# A nanobody interface with a Paenibacillus KTSC domain-containing protein

The starting design is a nanobody that sits across helical and strand surfaces of its target, a KTSC domain-containing protein from Paenibacillus.

Target sequence: MKSNKKHTLTEDIHFFTAGLSGSLIIVWQEDPAGVYCEVGRGYVEAYTNKYVRVRNLQSGTKSLYSRDMTMFQTD

Starting nanobody: EVQLVESGGGLVQPGRSLTLSCAASGFNVKSAPMGWYRQAPGKQRELVAAIGRTSIIYADSVKGRFTISRDNAKNSIYLQMNSLRPEDTALYYCAANRRGQIPVYWGQGTQVTVSS

A model of the two together, with the target as the first chain:
């Protein structure tokens, strides 16, 4: 459910355009209580049909997030 | 080797139409997201339109005027540009990203100039 102005990235086209635009994305996953919590933020480096690789904003480390379990938003 | 070749740019009067083409080789256009970007002098390159397997994205500034499409038989994408304005003047680039690949492929661009 969305009521804010941020774009949620759900399809290959979203990751394609976010990567090209250098858009900062915020990465969310549910905690055990079902509440979405920020688990990362950075830039889309690569994607497949199942995963997105994100380069962390500050550290430059790379994390691989499952698209099934993860919500990605532009900042 | 992936190549993208744009064509169809030119000088047109405001309110007229142009169709841009991007012919791809080295991959199938139906299998990857593709898009049109543009860059005006002194400005950053910006998204115009993108096309995926089932979805299309347009920049707010072109919605209702531009239409992106794909022709799998010609391995090409197109940008139909209607109701052109002077602010649409830019070098227009085709871009593609093969799934799972870091390198984005860009064409060399085709110039669109809208003026009296």
């Amino acid at each position: 459910m969305k009521s804010n102005k941020k774009h949620t990235l759900t399809e290959d086209i979203h990751f394609f355009t976010a990567g090209l635009s250098g858009s900062l994305i915020i990465v969310w996953q549910e905690d055990p209580a079902g509440v979405y919590c920020e688990v990362g933020r950075g830039y889309v480096e690569a994607y497949t049909n199942k995963y997105v690789r994100v380069r962390n904003l500050q550290s430059g480390t790379k994390s691989l997030y499952s698209r099934d379990m993860t919500m990605f938003q532009t900042d | 080797e992936v190549q993208l070749v744009e064509s169809g740019g030119g000088l047109v009067q405001p309110g007229r139409s142009l169709t841009l083409s991007c012919a791809a080789s080295g991959f199938n256009v139906k299998s990857a997201p593709m898009g049109w970007y543009r860059q005006a002098p002194g400005k950053q390159r910006e998204l115009v339109a993108a096309i995926g397997r089932t979805s299309i994205i347009y920049a707010d500034s072109v919605k209702g005027r531009f239409t992106i499409s794909r022709d799998n038989a010609k391995n090409s994408i197109y940008l139909q540009m209607n109701s052109l304005r002077p602010e649409d003047t830019a070098l227009y680039y085709c871009a593609a990203n093969r799934r799972g690949q870091i390198p984005v492929y860009w064409g060399q661009g085709t110039q669109v100039t809208v003026s009296s």

Numbering is sequential along each chain and follows no antibody scheme. On the helical surface, binder Pro33 in CDR1 rests against target Asp12, Ile13 and Phe16. In CDR2, Ala50 and Ile57 meet target Ile13, and Ser55 hydrogen-bonds to target Glu11. Framework residues Tyr37 and Trp106, with Val104 of CDR3, gather around target Leu20, while framework Leu47 covers target Thr17.

CDR3 also reaches the strands. Its Asn97 touches target Phe16, its Asn97 and Gly100 hydrogen-bond to target Tyr47, its Arg99 forms a salt bridge with target Asp12, and its Ile102 lies against target Glu45.

However plausible, all structures and binding effects described here are predictions, not measurements. Each variant is built on, and compared with, the best design so far, called the template. Replacements always refer to the binder.

## CDR1 and CDR2 on the helical surface

Pro33Arg/Ile51Leu is predicted to bind worse. Proline contacts three target residues, whereas Ile51 only grazes target Ile13. A long, charged arginine may fit poorly in the proline's place, but the variant has no reliable pose to confirm this.

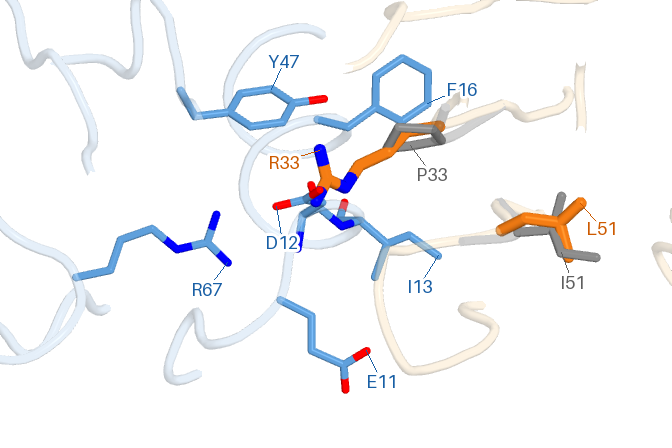
Pro33Arg/Ile51Leu is overlaid on the template pose, with old side chains gray, new ones orange and target residues, including Asp12, Ile13 and Phe16, blue. Only one of the repeated predictions is pictured each time, with dashes for its possible hydrogen bonds; the discussion ignores those that don't recur across predictions.

With Pro33Gly/Arg99Leu, predicted affinity decreases. The pair removes both the proline ring and the charge that pairs with target Asp12. Either loss could matter, and the new arrangement is uncertain.

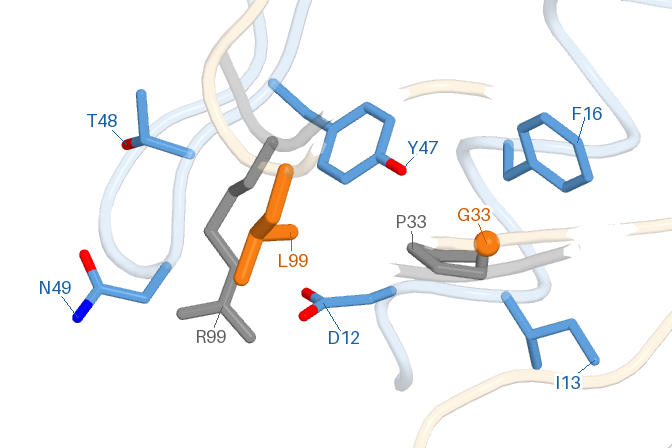
Pro33Gly/Arg99Leu appears with target Asp12, Phe16 and Tyr47.

Ala50Tyr/Ile102His is computed to be unfavorable. Tyrosine may crowd target Ile13, and histidine changes the group facing target Glu45, but no dependable complex emerges to distinguish these effects.

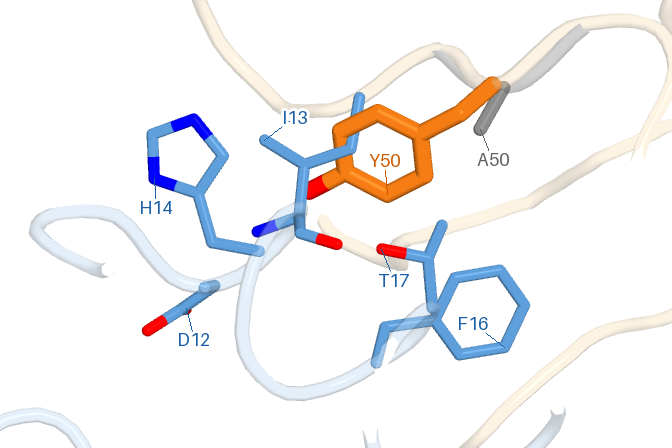
Ala50Tyr is overlaid on the template pose near target Ile13, Phe16 and Thr17.

Gly52Lys/Ser55Asn is predicted to be deleterious. It adds a long side chain where glycine skims target Ile13 and alters the hydrogen-bond partner of target Glu11. The binder cannot be placed reliably, leaving the cause open.

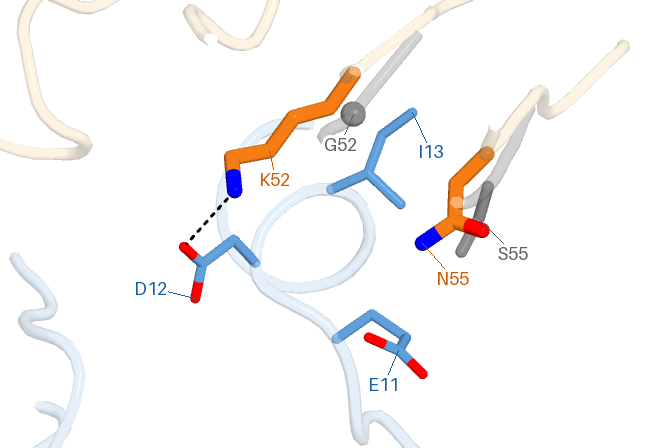
Gly52Lys/Ser55Asn is shown beside target Glu11, Asp12 and Ile13.

Gly35Asp/Ile57Leu lowers predicted affinity. Gly35 lies at the edge of target Phe16, where burying a carboxylate could be costly, and leucine reshapes a side chain that meets target Ile13. Without a trustworthy pose, both explanations remain tentative.

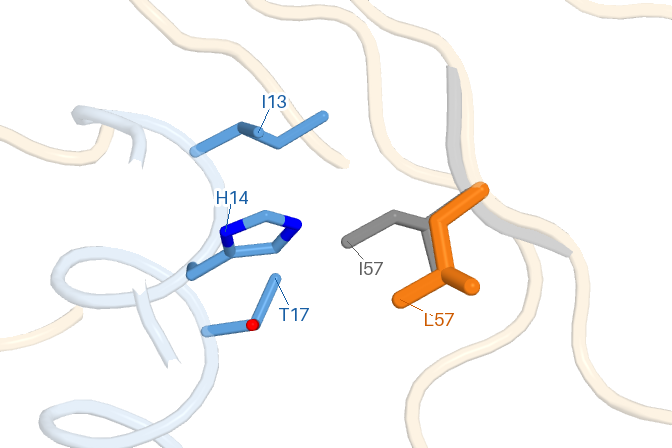
Ile57Leu is overlaid on the template pose near target Ile13, His14 and Thr17.

## CDR3 at the strand backbone

Asn97Gln increases predicted affinity and becomes the template. The residue keeps its contact with target Phe16 but exchanges a hydrogen bond to Tyr47 for one to the backbone of target Glu45. The extra methylene probably lets the amide reach this partner. Binder Ile102 also gains contact with target Arg53.

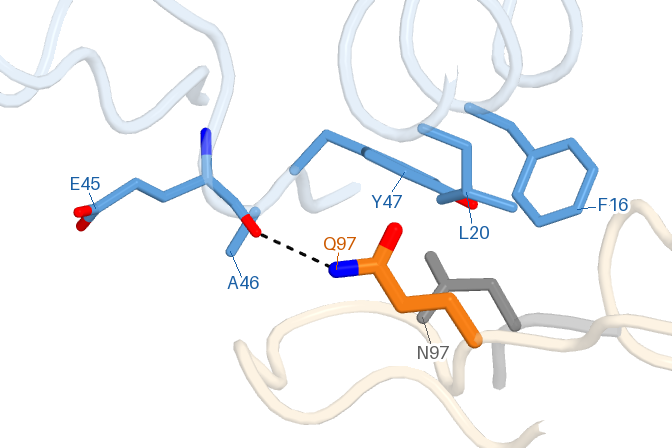
Asn97Gln appears with target Phe16, Glu45 and Tyr47.

## CDR2 around target Ile13

Ser55Thr is predicted to be neutral and is not retained. The hydroxyl still bonds to target Glu11, and the added methyl brings contact with Ile13 without evident benefit.

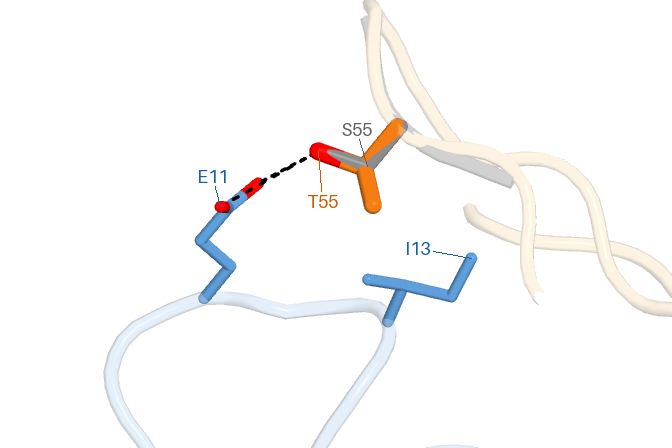
Ser55Thr is shown beside target Glu11 and Ile13.

Gly52Asp leaves predicted affinity about the same, so glycine stays. Aspartate meets target Ile13 more fully but brings a negative charge close to target Glu11, and the two effects may cancel.

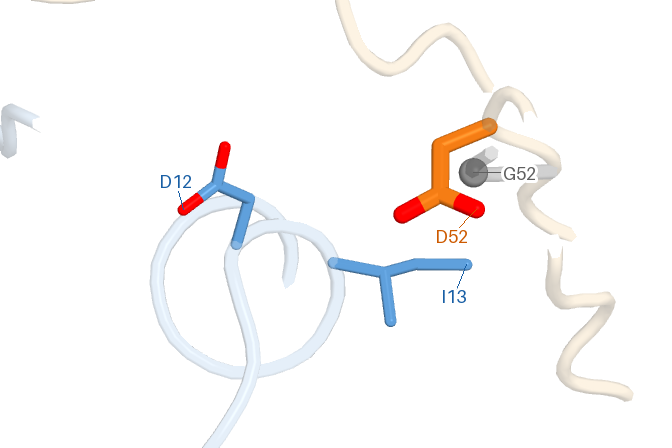
Gly52Asp appears with target Asp12 and Ile13.

Ala50Val is computed to make little difference and is set aside. In this template alanine touches target Ile13 and Phe16, and valine adds Thr17. The site apparently accepts a little more bulk without rewarding it.

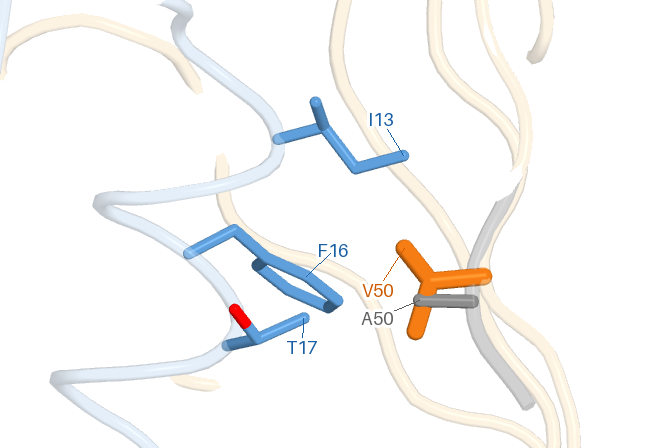
Ala50Val is shown with target Ile13, Phe16 and Thr17.

## The loops across helix and strands

Gln97Ala/Gln101Lys is predicted to bind far worse. Alanine still touches target Phe16 but loses the bond to the Glu45 backbone, and binder Ile102 leaves target Arg53. Residue 101 is marginal before and after, which suggests, without proving, that losing the amide at 97 is the main cost.

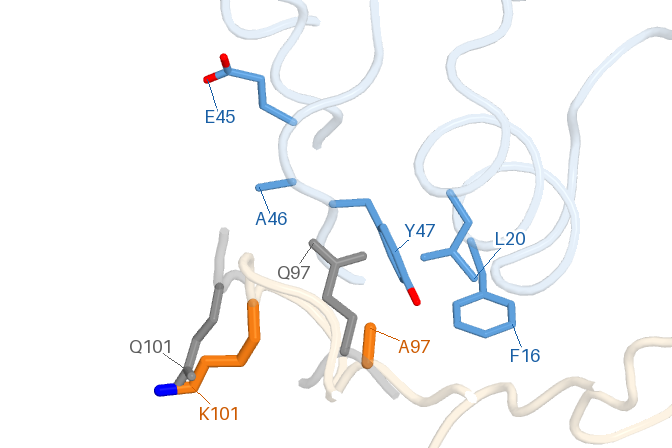
Gln97Ala/Gln101Lys appears with target Phe16, Glu45, Ala46 and Tyr47.

Ala50Tyr/Gly52Leu is computed to be strongly unfavorable. Two small residues beside target Ile13 become bulky together. Crowding is a reasonable inference, although the bound geometry is unresolved.

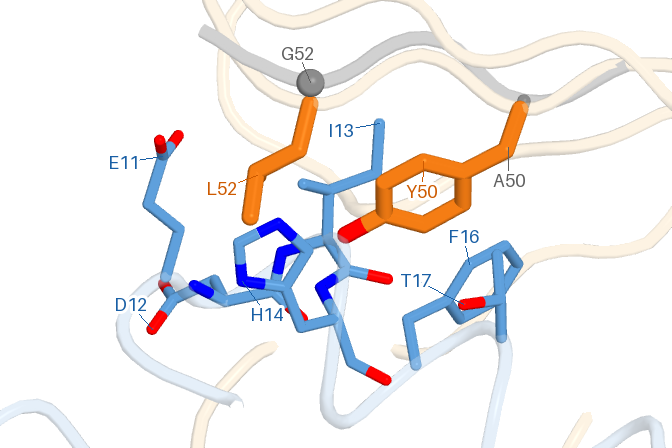
Ala50Tyr/Gly52Leu is overlaid on the template pose near target Asp12, Ile13 and Phe16.

Ile56Tyr/Gln101Phe is predicted to be beneficial, and both replacements enter the template. Residue 56 only brushes target Ile13 in either form. Gln101 scarcely reaches target Glu45 and Ala46, whereas phenylalanine lies against Thr48, Arg53 and Leu64, whose aliphatic and guanidinium groups suit an aromatic ring. Binder Gln97 gains a backbone hydrogen bond to target Tyr47, and binder Arg99 gains packing against target Asp12 and Thr48, while binder Ile102 loses its contacts. Phenylalanine is the likelier contributor, though it is not tested alone.

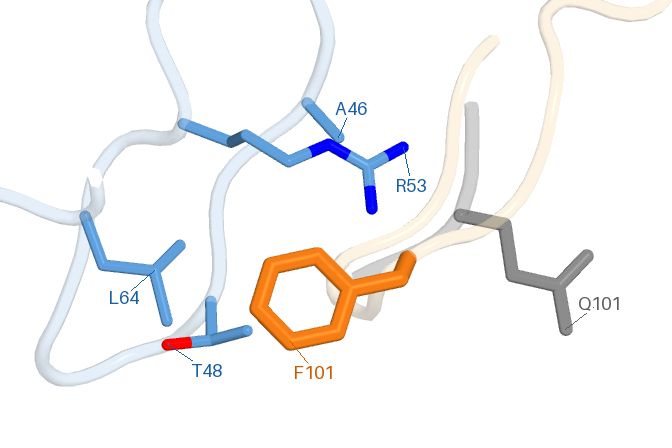
Gln101Phe is shown with target Thr48, Arg53 and Leu64.

## Binder positions facing target Ile13 and Phe16

With Pro33Arg/Gly52Val, predicted affinity falls sharply. Both replacements enlarge residues next to target Ile13 and may obstruct the helix, but there is no credible pose from which to read new contacts.

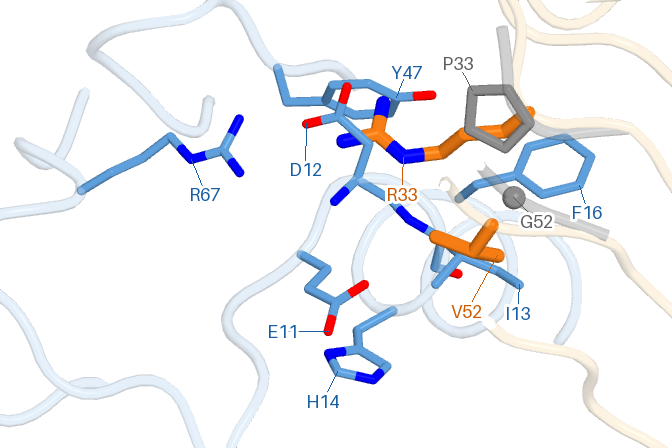
Pro33Arg/Gly52Val is overlaid on the template pose near target Asp12, Ile13 and Phe16.

Gly52Leu alone is predicted to bind worse. Leucine gains contact with target Asp12 and Ile13 as binder Pro33 loses both. Binder Ser55 now touches Ile13, but binder Gln97 loses its bond to target Glu45. The new packing seems to come at the expense of existing interactions.

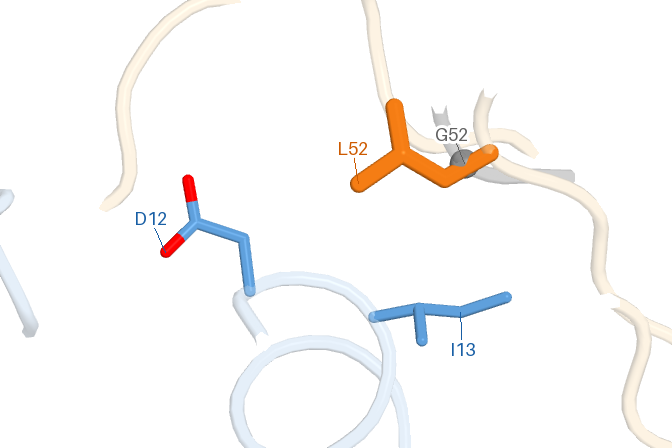
Gly52Leu appears beside target Asp12 and Ile13.

Gly35Trp is predicted to be severely deleterious. Glycine only just reaches target Phe16, and the space between them probably cannot hold an indole ring. The variant yields no convincing complex.

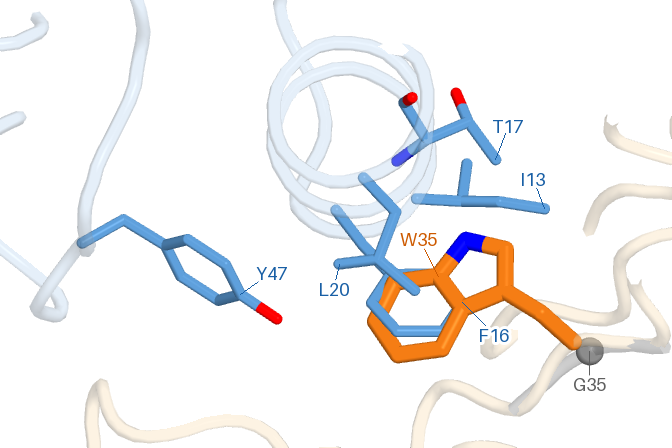
Gly35Trp is overlaid on the template pose near target Phe16, Thr17 and Leu20.

## Around target Asp12 and Tyr47

Ile57Leu/Gln97Arg is computed to be unfavorable. Leucine adds contact with target Thr17, arginine keeps the hydrogen bonds at 97, and both arginine and binder Phe101 reach target Ala46. These contacts do not explain the decline.

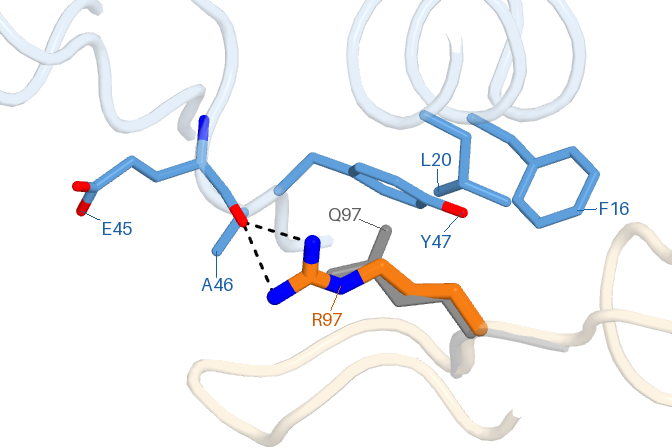
Gln97Arg is shown with target Phe16, Glu45, Ala46 and Tyr47.

Ala96Met/Arg99Leu greatly decreases predicted affinity. Residue 96 remains at the fringe of target Phe16. Leucine still touches target Asp12 and Tyr47 but gives up the salt bridge and the contacts with Thr48 and Asn49. Binder Gln97 loses its backbone bond to Tyr47, and binder Phe101 leaves target Arg53 and Leu64. Arg99 may therefore help position the whole loop, although methionine could share responsibility.

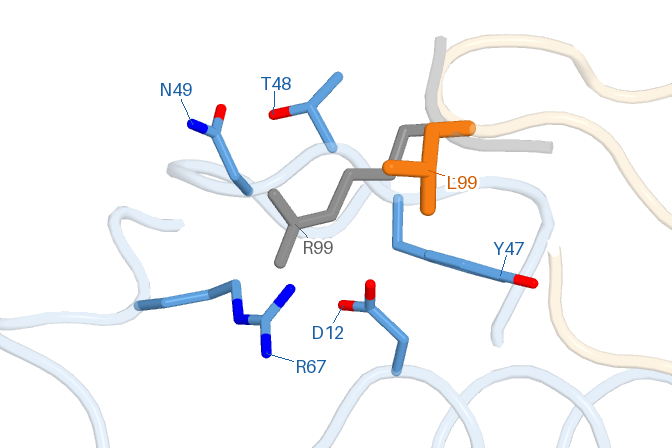
Arg99Leu appears with target Asp12, Tyr47, Thr48 and Asn49.

Pro33Ala/Ile102Val is predicted to bind better, and both replacements are kept. Alanine retains only target Phe16 among the proline's partners, while valine lightly touches target Glu45 and Ala46 where isoleucine has no stable contact. Smaller side chains may let the loops settle more easily, but the contacts offer no clear explanation, and neither replacement is isolated.

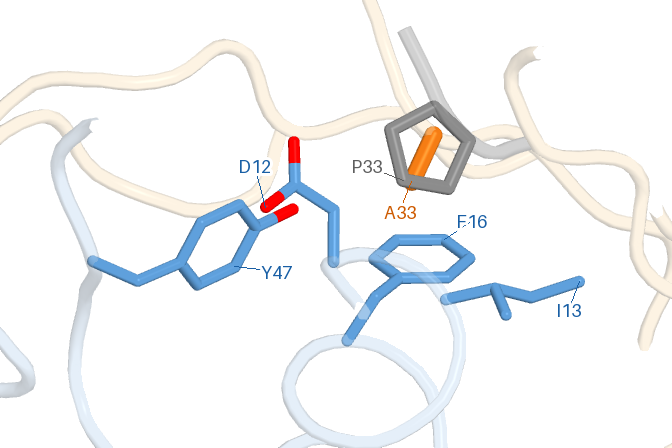
Pro33Ala is shown with target Asp12, Ile13, Phe16 and Tyr47.

## The interface as a whole

The best design is Pro33Ala/Ile56Tyr/Asn97Gln/Gln101Phe/Ile102Val. It is predicted to bind far better than the starting nanobody, and its interface is modelled with confidence.

Final nanobody: EVQLVESGGGLVQPGRSLTLSCAASGFNVKSAAMGWYRQAPGKQRELVAAIGRTSYIYADSVKGRFTISRDNAKNSIYLQMNSLRPEDTALYYCAAQRRGFVPVYWGQGTQVTVSS

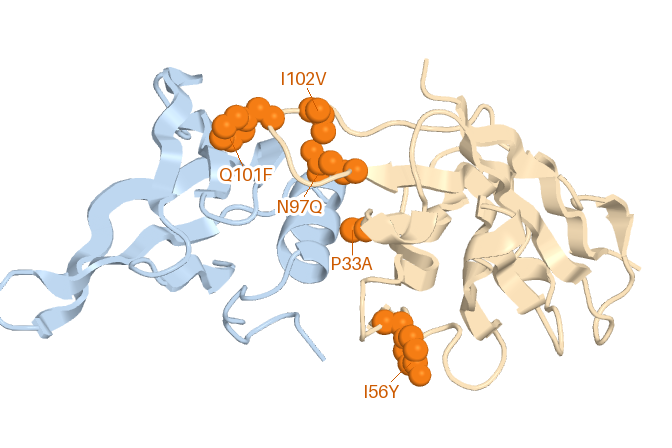
The final complex shows the target in pale blue, the binder in pale orange and side chains that differ from the start as orange spheres.

The predictions favor a binder whose CDR3 ties the target's helix to its strands. Glutamine at 97, the only gain traced to a single replacement, bonds to the target Glu45 backbone, while binder Gly100 pairs its backbone with target Tyr47. Paired replacements also support arginine at 99, opposite target Asp12, and an aromatic ring at 101, against target Thr48, Arg53 and Leu64.

Along the helix, the modelled interface keeps binder Tyr37, Val104 and Trp106 around target Leu20 and binder Leu47 on target Thr17, although these positions are never varied. The predictions favor compact binder residues nearby: alanine at 33 (together with valine at 102), glycine at 35, alanine or valine at 50, and glycine or aspartate at 52. Serine or threonine at 55 supplies a hydroxyl for target Glu11, and isoleucine at 57 covers target Ile13.

They disfavor tryptophan at 35 and leucine at 52, as well as the combinations that contain arginine at 33 or tyrosine at 50, or that remove Gln97 or Arg99. Added contacts alone do not reliably raise predicted affinity for this target, which appears to need an uncrowded helix and intact polar anchors in CDR3.